# Minibinder substitutions against a STAS domain protein

The target is a STAS domain-containing protein from Micromonosporaceae.

Target sequence: MSAVQVEVTGELDLATAPALLEQVRTTLAGRPDAIVLDLTGVTFCDSSGINALVDAHTLAGAGGTTLRVTNPQRITRRALEITGVLPLLTGA

Starting minibinder: SPNALARIDKNAPREELIERLRQFYFDALKRFAKTDEELDDYIYLLKRATLSRFRGRGDADEVVERVSDELEALFRRRLAAQ

Modelled complex:
């Protein structure tokens, strides 16, 4: 099993969503079994950021790669909970 | 849910908007806000989402503050009664 850890930092919003998706696309070029996005450094995540995480999960899954997130800060985790995507993104 | 907020007409009359936002907040808080800390966090997130959704309305700030204050007070009392 090959898993790639990707550190994500700063804000996840409309302005940064394209960069996140490009980073995931670049990582997928290696055809890993899994991508783990470490959200420790993510300090802000709005609806555009959440949509970008879901889009990344879908993009990875289309090629057979499991994408998961880890270590969301408290408020980011709650944003993922209230929108219903936390189980999808954590594999629960 | 994201779909519930997106279905509220941005141009709804003020009183209709208040009623729809009241229901939206109530449903989310009933489901998720089981502690005072959770209530604080979810009120913050709901205010942020609804202010963003209705940006451009002249009454957006007033309507969102009114609904968020009302629902926070309601759920604060419910939690205190446990």
């Amino acid at each position: 099993m090959s898993a790639v850890q990707v550190e994500v930092t700063g804000e996840l919003d409309l302005a940064t969503a394209p960069a996140l998706l490009e980073q995931v696309r670049t990582t997928l070029a290696g055809r890993p079994d899994a991508i783990v996005l470490d959200l420790t450094g993510v300090t802000f995540c709005d609806s555009s950021g959440i949509n970008a995480l879901v889009d990344a999960h879908t993009l990875a899954g289309a090629g057979g790669t499991t994408l998961r997130v880890t270590n969301p800060q408290r408020i980011t985790r709650r944003a993922l909970e209230i929108t219903g995507v936390l189980p999808l993104l954590t594999g629960a | 849910s994201p779909n519930a907020l997106a279905r509220i007409d941005k141009n709804a009359p003020r009183e209709e908007l208040i009623e729809r936002l009241r229901q939206f907040y109530f449903d989310a808080l009933k489901r998720f806000a089981k502690t005072d800390e959770e209530l604080d966090d979810y009120i913050y997130l709901l205010k942020r989402a609804t202010l963003s959704r209705f940006r451009g309305r002249g009454d957006a700030d007033e309507v969102v503050e009114r609904v968020s204050d009302e629902l926070e007070a309601l759920f604060r009392r419910r939690l205190a009664a446990q």

All structures and outcomes here are computed, and none has been checked by experiment.

## Helix 2 and the binder's N-terminus

What happens when the starting binder receives Glu38Arg and Leu45Gln, both in helix 2?

The pair is predicted to destabilize the complex severely, leaving no reliable pose. In the parent, meaning the best design so far, Glu38 forms a salt bridge with the target's Arg78, and Leu45 rests against Ile75, Arg78 and Ala79. Arginine would bring like charges together and glutamine would put a polar amide on a greasy surface, so either could be responsible.

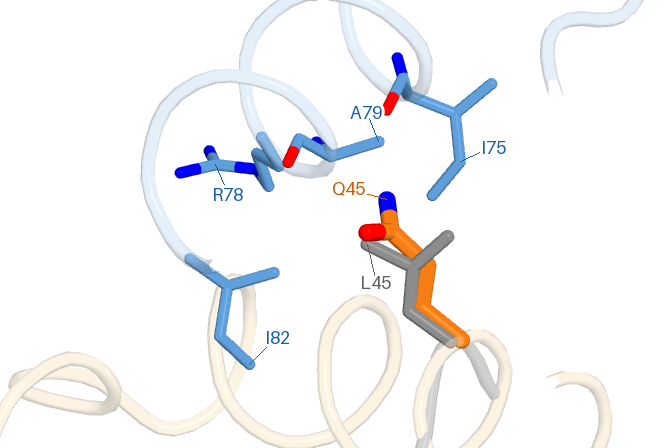
Leu45Gln is laid onto the parent's pose near target Ile75, Arg78, Ala79 and Ile82, with the old side chain gray, the new one orange and target residues blue. Throughout, dashed lines are the polar contacts of just the one model drawn; a bond that most other predictions lack is treated as absent in the text.

How does a mutant with Tyr42His and Arg48Leu fare?

It is predicted to be far less stable in complex, with no dependable placement. The parent's Tyr42 lies on the target's Arg78 and Ile82 and hydrogen-bonds to Glu81, while Arg48 touches Phe44 and Asp46 and bonds to the Cys45 backbone. Histidine has a shorter reach than tyrosine, and leucine's side chain cannot donate a hydrogen bond.

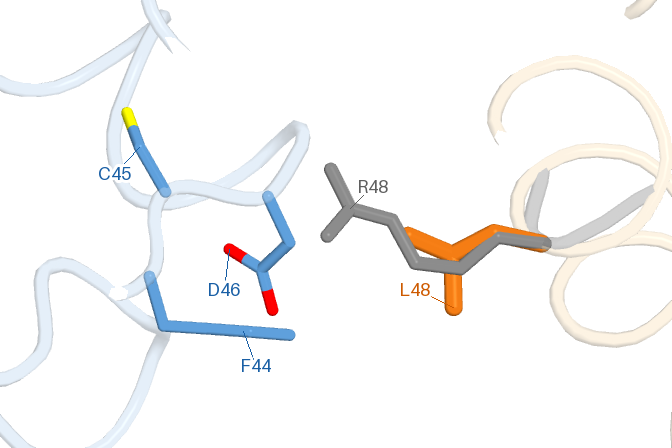
Arg48Leu is overlaid on the parent's pose beside target Phe44, Cys45 and Asp46.

What about Pro2Tyr, in the N-terminal loop, together with Leu45Val?

These are predicted to stabilize the complex greatly, and this mutant becomes the parent. Pro2 touches the target's Thr83, whereas Tyr2 reaches Val54 and Leu88. Val45 keeps leucine's partners and adds Ile82. The pose shifts: the binder's Asn3 hydrogen-bonds to Asn51 and Ala4 pairs backbone to backbone with Thr83, although Glu37 gives up its salt bridge to Arg78. Better hydrophobic coverage may explain the gain, but neither substitution can take the credit alone.

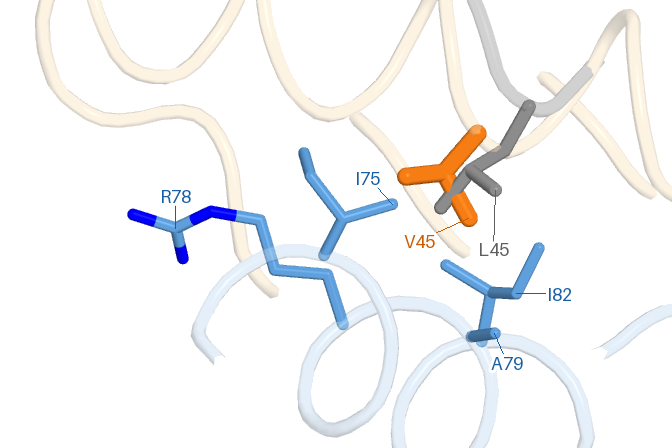
Leu45Val is shown with target Ile75, Arg78, Ala79 and Ile82.

What follows from Asn3Val and Val45Tyr?

A large destabilization is predicted, and the binder finds no convincing pose. Valine cannot reproduce Asn3's side-chain hydrogen bond to the target's Asn51. Tyrosine may also be too bulky for the space Val45 fills among Ile75, Arg78, Ala79 and Ile82.

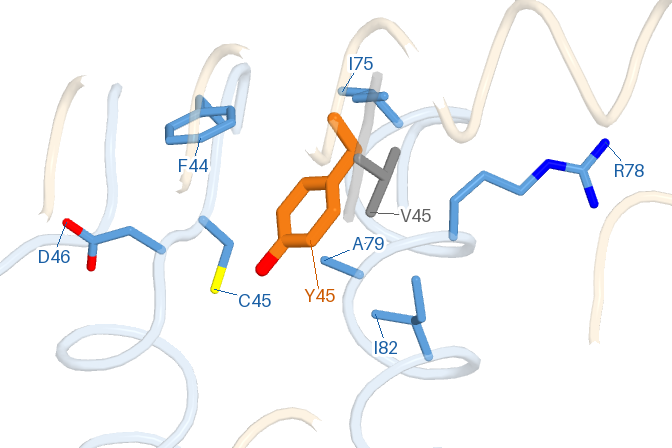
Val45Tyr is shown amid target Phe44, Asp46, Ile75, Arg78, Ala79 and Ile82.

## Helix 1 and the far end of helix 2

How does the complex respond to Phe32Lys, in helix 1, with Arg48Leu?

The mutant is predicted to destabilize it sharply, and its placement becomes uncertain. Phe32 covers the target's Glu81 and Ile82, and Arg48 now leans only on Phe44. Lysine could in principle pair with Glu81, but it lacks the broad nonpolar face of a ring. The cost of each substitution remains unresolved.

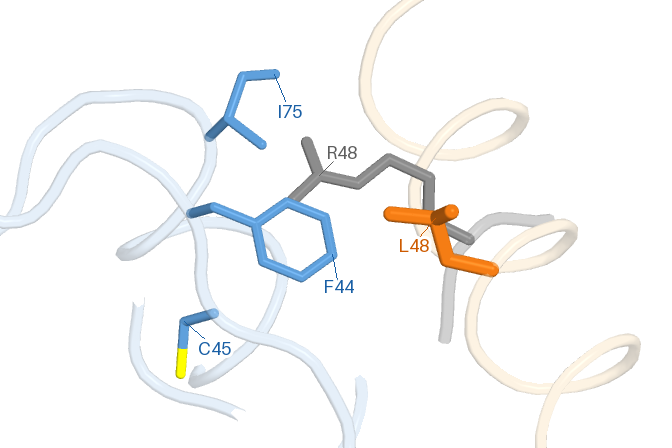
Arg48Leu is shown near target Phe44, Cys45 and Ile75.

What does Ser52Thr do on its own?

This small change is predicted to destabilize the complex greatly. Ser52 sits against the target's Asp46 and hydrogen-bonds to it, whereas threonine only grazes Ser47. The binder's Asn3 and Ala4 lose their hydrogen bonds too. Threonine keeps the hydroxyl, so its extra methyl group probably interferes with a close fit.

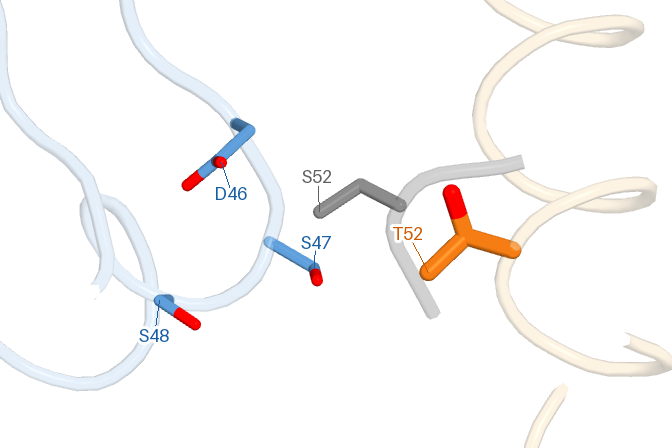
Ser52Thr is shown beside target Asp46, Ser47 and Ser48.

And Phe32Tyr combined with Leu46Glu?

The predicted complex is much less stable, with no trustworthy arrangement. The binder's Phe32 and Leu46 both press on the target's Ile82. Putting a carboxylate against that hydrocarbon side chain seems the harsher change, though tyrosine's added hydroxyl may also contribute.

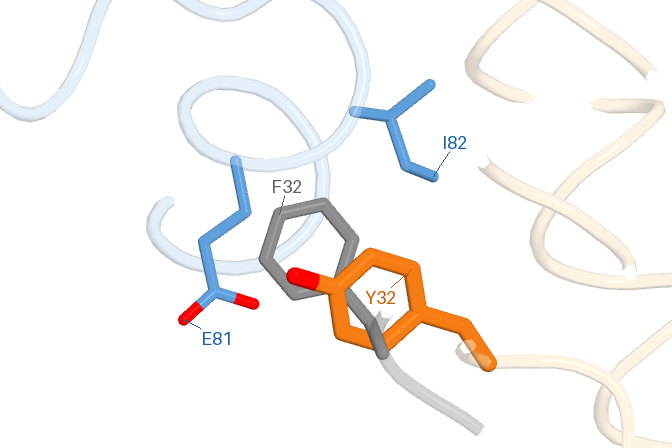
Phe32Tyr is shown with target Glu81 and Ile82.

Where do Ala4Ser and Phe32Lys lead?

They are predicted to destabilize the complex heavily, and no clear pose emerges. Ala4 touches the target's Thr83 and bonds to it through the backbone, which serine could also do. That makes losing the Phe32 ring from Glu81 and Ile82 the likelier cause, although this mutant cannot separate the two.

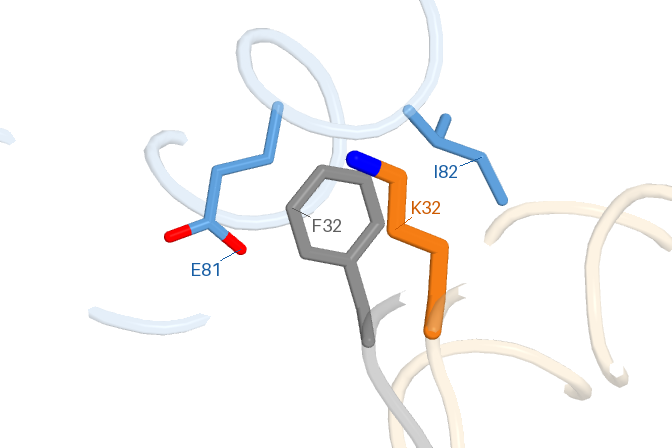
Phe32Lys is shown with target Glu81 and Ile82.

Does Arg53Gln, late in helix 2, make a difference?

Predicted stability stays about the same, and the parent is kept. Arg53 only brushes the target's Ser47, while glutamine hydrogen-bonds to it. A bond at the rim may gain little because water offers the same groups equally good partners.

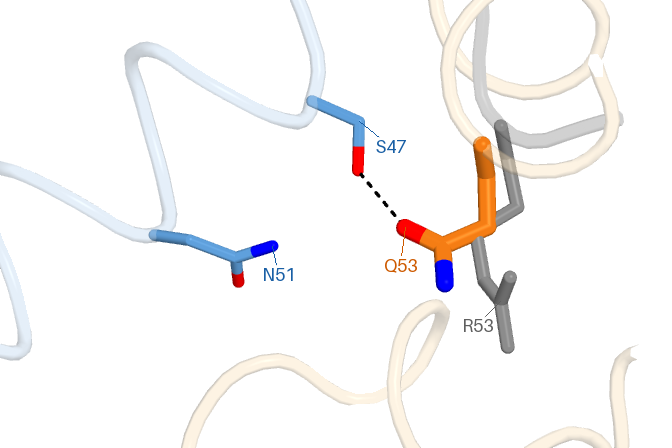
Arg53Gln is shown near target Ser47 and Asn51.

What comes of pairing Asn3His with Phe32Met?

Together they are predicted to destabilize the complex markedly, leaving the pose undefined. Histidine may not match the geometry of Asn3's bond to the target's Asn51. Methionine is hydrophobic, but it is flexible and may cover Glu81 and Ile82 less well than a flat ring.

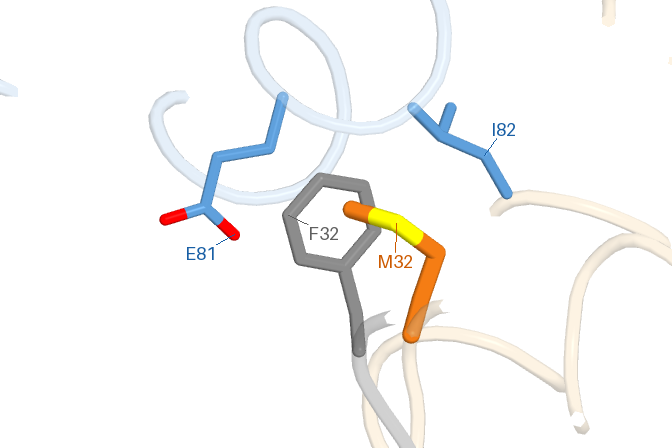
Phe32Met is shown with target Glu81 and Ile82.

## The tyrosines of helix 2

What is the effect of Tyr44Phe?

It is predicted to leave the stability of the complex essentially unchanged, so the parent stays. Either ring at binder position 44 rests on the target's Ile75, suggesting that the hydroxyl is dispensable.

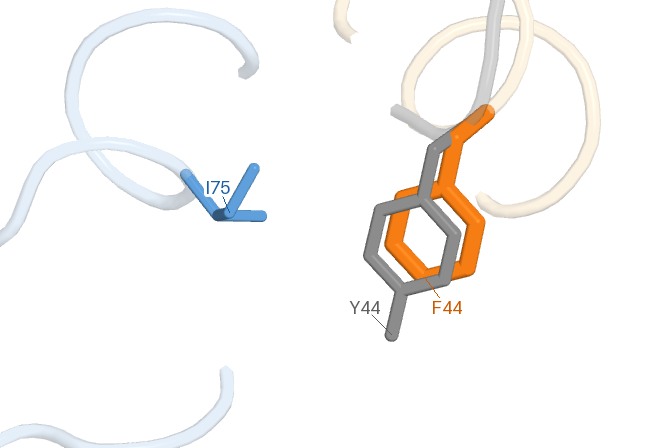
Tyr44Phe is shown beside target Ile75.

And what of Tyr42Arg?

Alone, it is predicted to destabilize the complex drastically, with no credible pose. In this parent, Tyr42 hydrogen-bonds to the target's Arg78 and Glu81 while lying against Arg78 and Ile82. Arginine might pair with Glu81, but it sets a positive charge beside Arg78. Considered with the earlier histidine mutant, this suggests a site suited to a large, neutral ring with a polar tip.

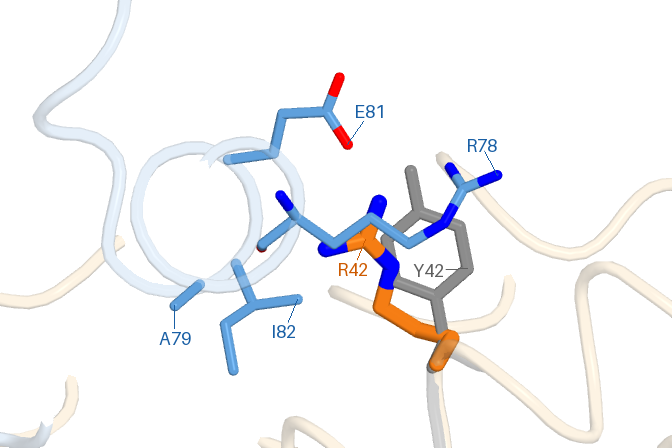
Tyr42Arg is overlaid on the parent's pose near target Arg78, Ala79, Glu81 and Ile82.

## Helix 3 and the hydrophobic face

How does Ala60Ile, in helix 3, turn out?

The complex is predicted to be strongly destabilized. Neither residue makes steady contact with the target, yet the binder's Tyr2 leaves Leu88, and Asn3 and Ala4 lose their hydrogen bonds to Asn51 and Thr83. The effect appears indirect, and the contacts do not reveal its cause.

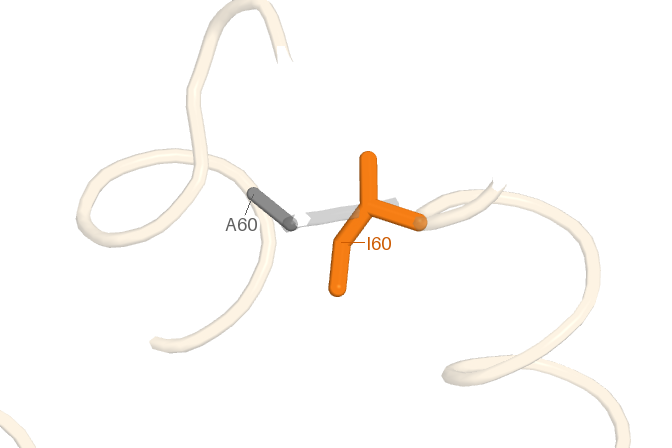
Ala60Ile is shown with no target residue close enough to draw.

What happens with Tyr2Gln and Leu46Trp?

Severe destabilization is predicted, and the binder cannot be placed reliably. Glutamine removes the ring that lies on the target's Val54 and Leu88. Tryptophan remains hydrophobic but may crowd the spot where Leu46 meets Ile82.

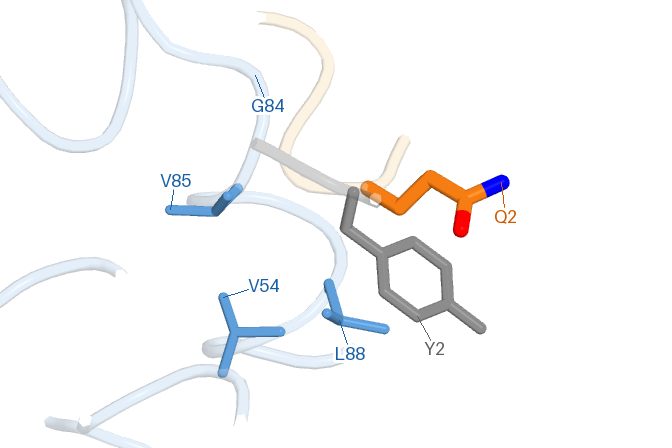
Tyr2Gln is shown near target Val54, Gly84, Val85 and Leu88.

How do Phe32Arg and Val45Asp fare together?

They are predicted to destabilize the complex by a wide margin, again without a settled pose. Both replace nonpolar side chains that touch the target's Ile82 with charged ones. Although Glu81 and Arg78 offer opposite charges nearby, burying the new groups against Ile75, Ala79 and Ile82 probably costs more than pairing could repay.

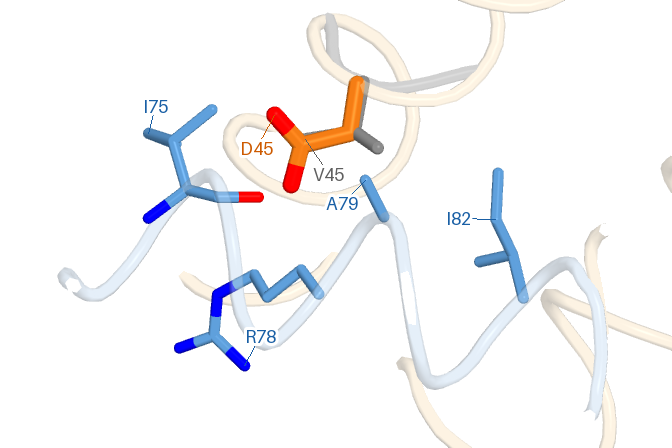
Val45Asp is overlaid on the parent's pose near target Ile75, Arg78, Ala79 and Ile82.

What does Ala49Leu, in helix 2, bring?

It is predicted to stabilize the complex, and the mutant becomes the new parent. Ala49 scarcely reaches the target's Ser47 and Ile82, whereas leucine settles against Asp46, Ala79 and Ile82, apparently filling spare room. The binder's Ser52 and the Arg53 backbone gain hydrogen bonds to Ser47, while Phe24 loses touch with Ile82 and Asn3 and Ala4 no longer pack against Thr83.

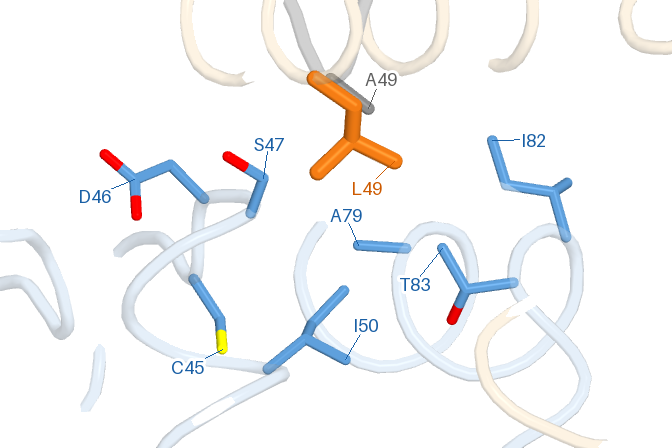
Ala49Leu is shown among target Asp46, Ser47, Ile50, Ala79, Ile82 and Thr83.

## Helix 1 and its surroundings

Does Ala28Ser alter the picture?

No appreciable change in stability is predicted, and the parent is retained. Ala28 sits against the target's Ile82, which serine hardly touches. The binder's Phe24 regains Ile82 and its Tyr44 meets the target's Phe44, perhaps offsetting the loss of Tyr2's contact with Leu88 and Asn3's bond to Asn51.

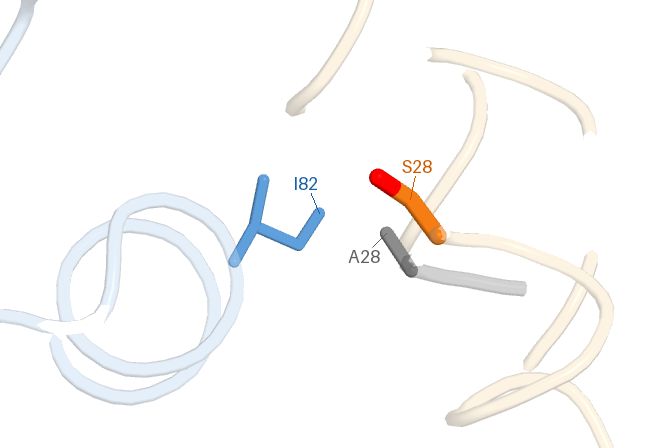
Ala28Ser is shown beside target Ile82.

What about Tyr25Phe with Ala60Ile?

The complex is predicted to be about as stable as before, so neither is carried forward. Neither position steadily touches the target. The binder's Leu49 backbone gains a hydrogen bond to Ser47, while Ser52 loses its bond to Asp46 and Arg53 its bond to Ser47. Ala60Ile is tolerated here, unlike earlier, but the contacts do not show whether Phe25 or the parent's Leu49 accounts for that.

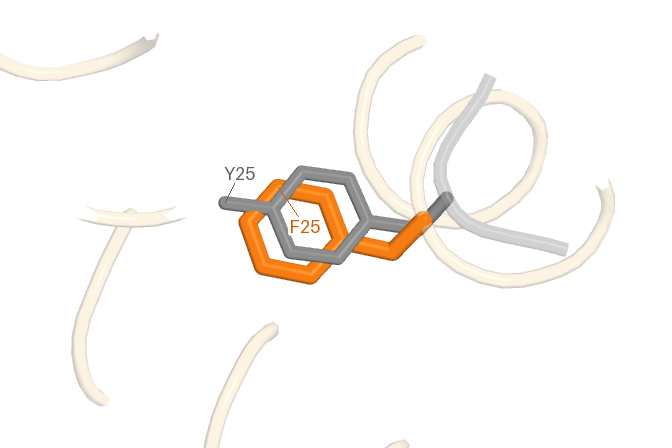
Tyr25Phe is shown with no target residue close enough to draw.

## The whole interface

The best design carries Pro2Tyr, Leu45Val and Ala49Leu, and is predicted to form a far more stable complex than the starting binder.

Final sequence: SYNALARIDKNAPREELIERLRQFYFDALKRFAKTDEELDDYIYVLKRLTLSRFRGRGDADEVVERVSDELEALFRRRLAAQ

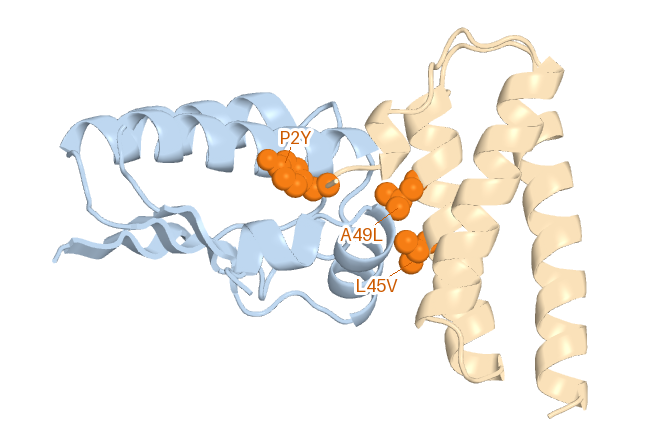
The final complex shows the target in pale blue, the binder in pale orange and the side chains that differ from the start as orange spheres.

The predictions favor a nonpolar cover over the target's Ile75, Ala79 and Ile82. On the binder, that means compact valine at 45, leucine at 46 and 49, phenylalanine at 32 and either tested ring at 44. They also favor tyrosine at 2, which ends up on the target's Val85 and Leu88, with Asn3 bonding to Asn51 and the neighboring backbone pairing with Thr83.

Around this core, the models favor Tyr42 between the target's Arg78 and Glu81, and small Ser52 against Asp46 and Ser47. The binder's Asp41 forms salt bridges with Arg74 and Arg78, and its Arg55 with Asp46, though neither is tested by substitution. Positions 28 and 53 tolerate the polar replacements tried.

The clearest things to avoid are arginine at 42 and threonine at 52. The predictions also disfavor charge at 32, 45 or 46, large rings at 45 or 46, and replacing Asn3 or Arg48, although that evidence comes only from paired substitutions.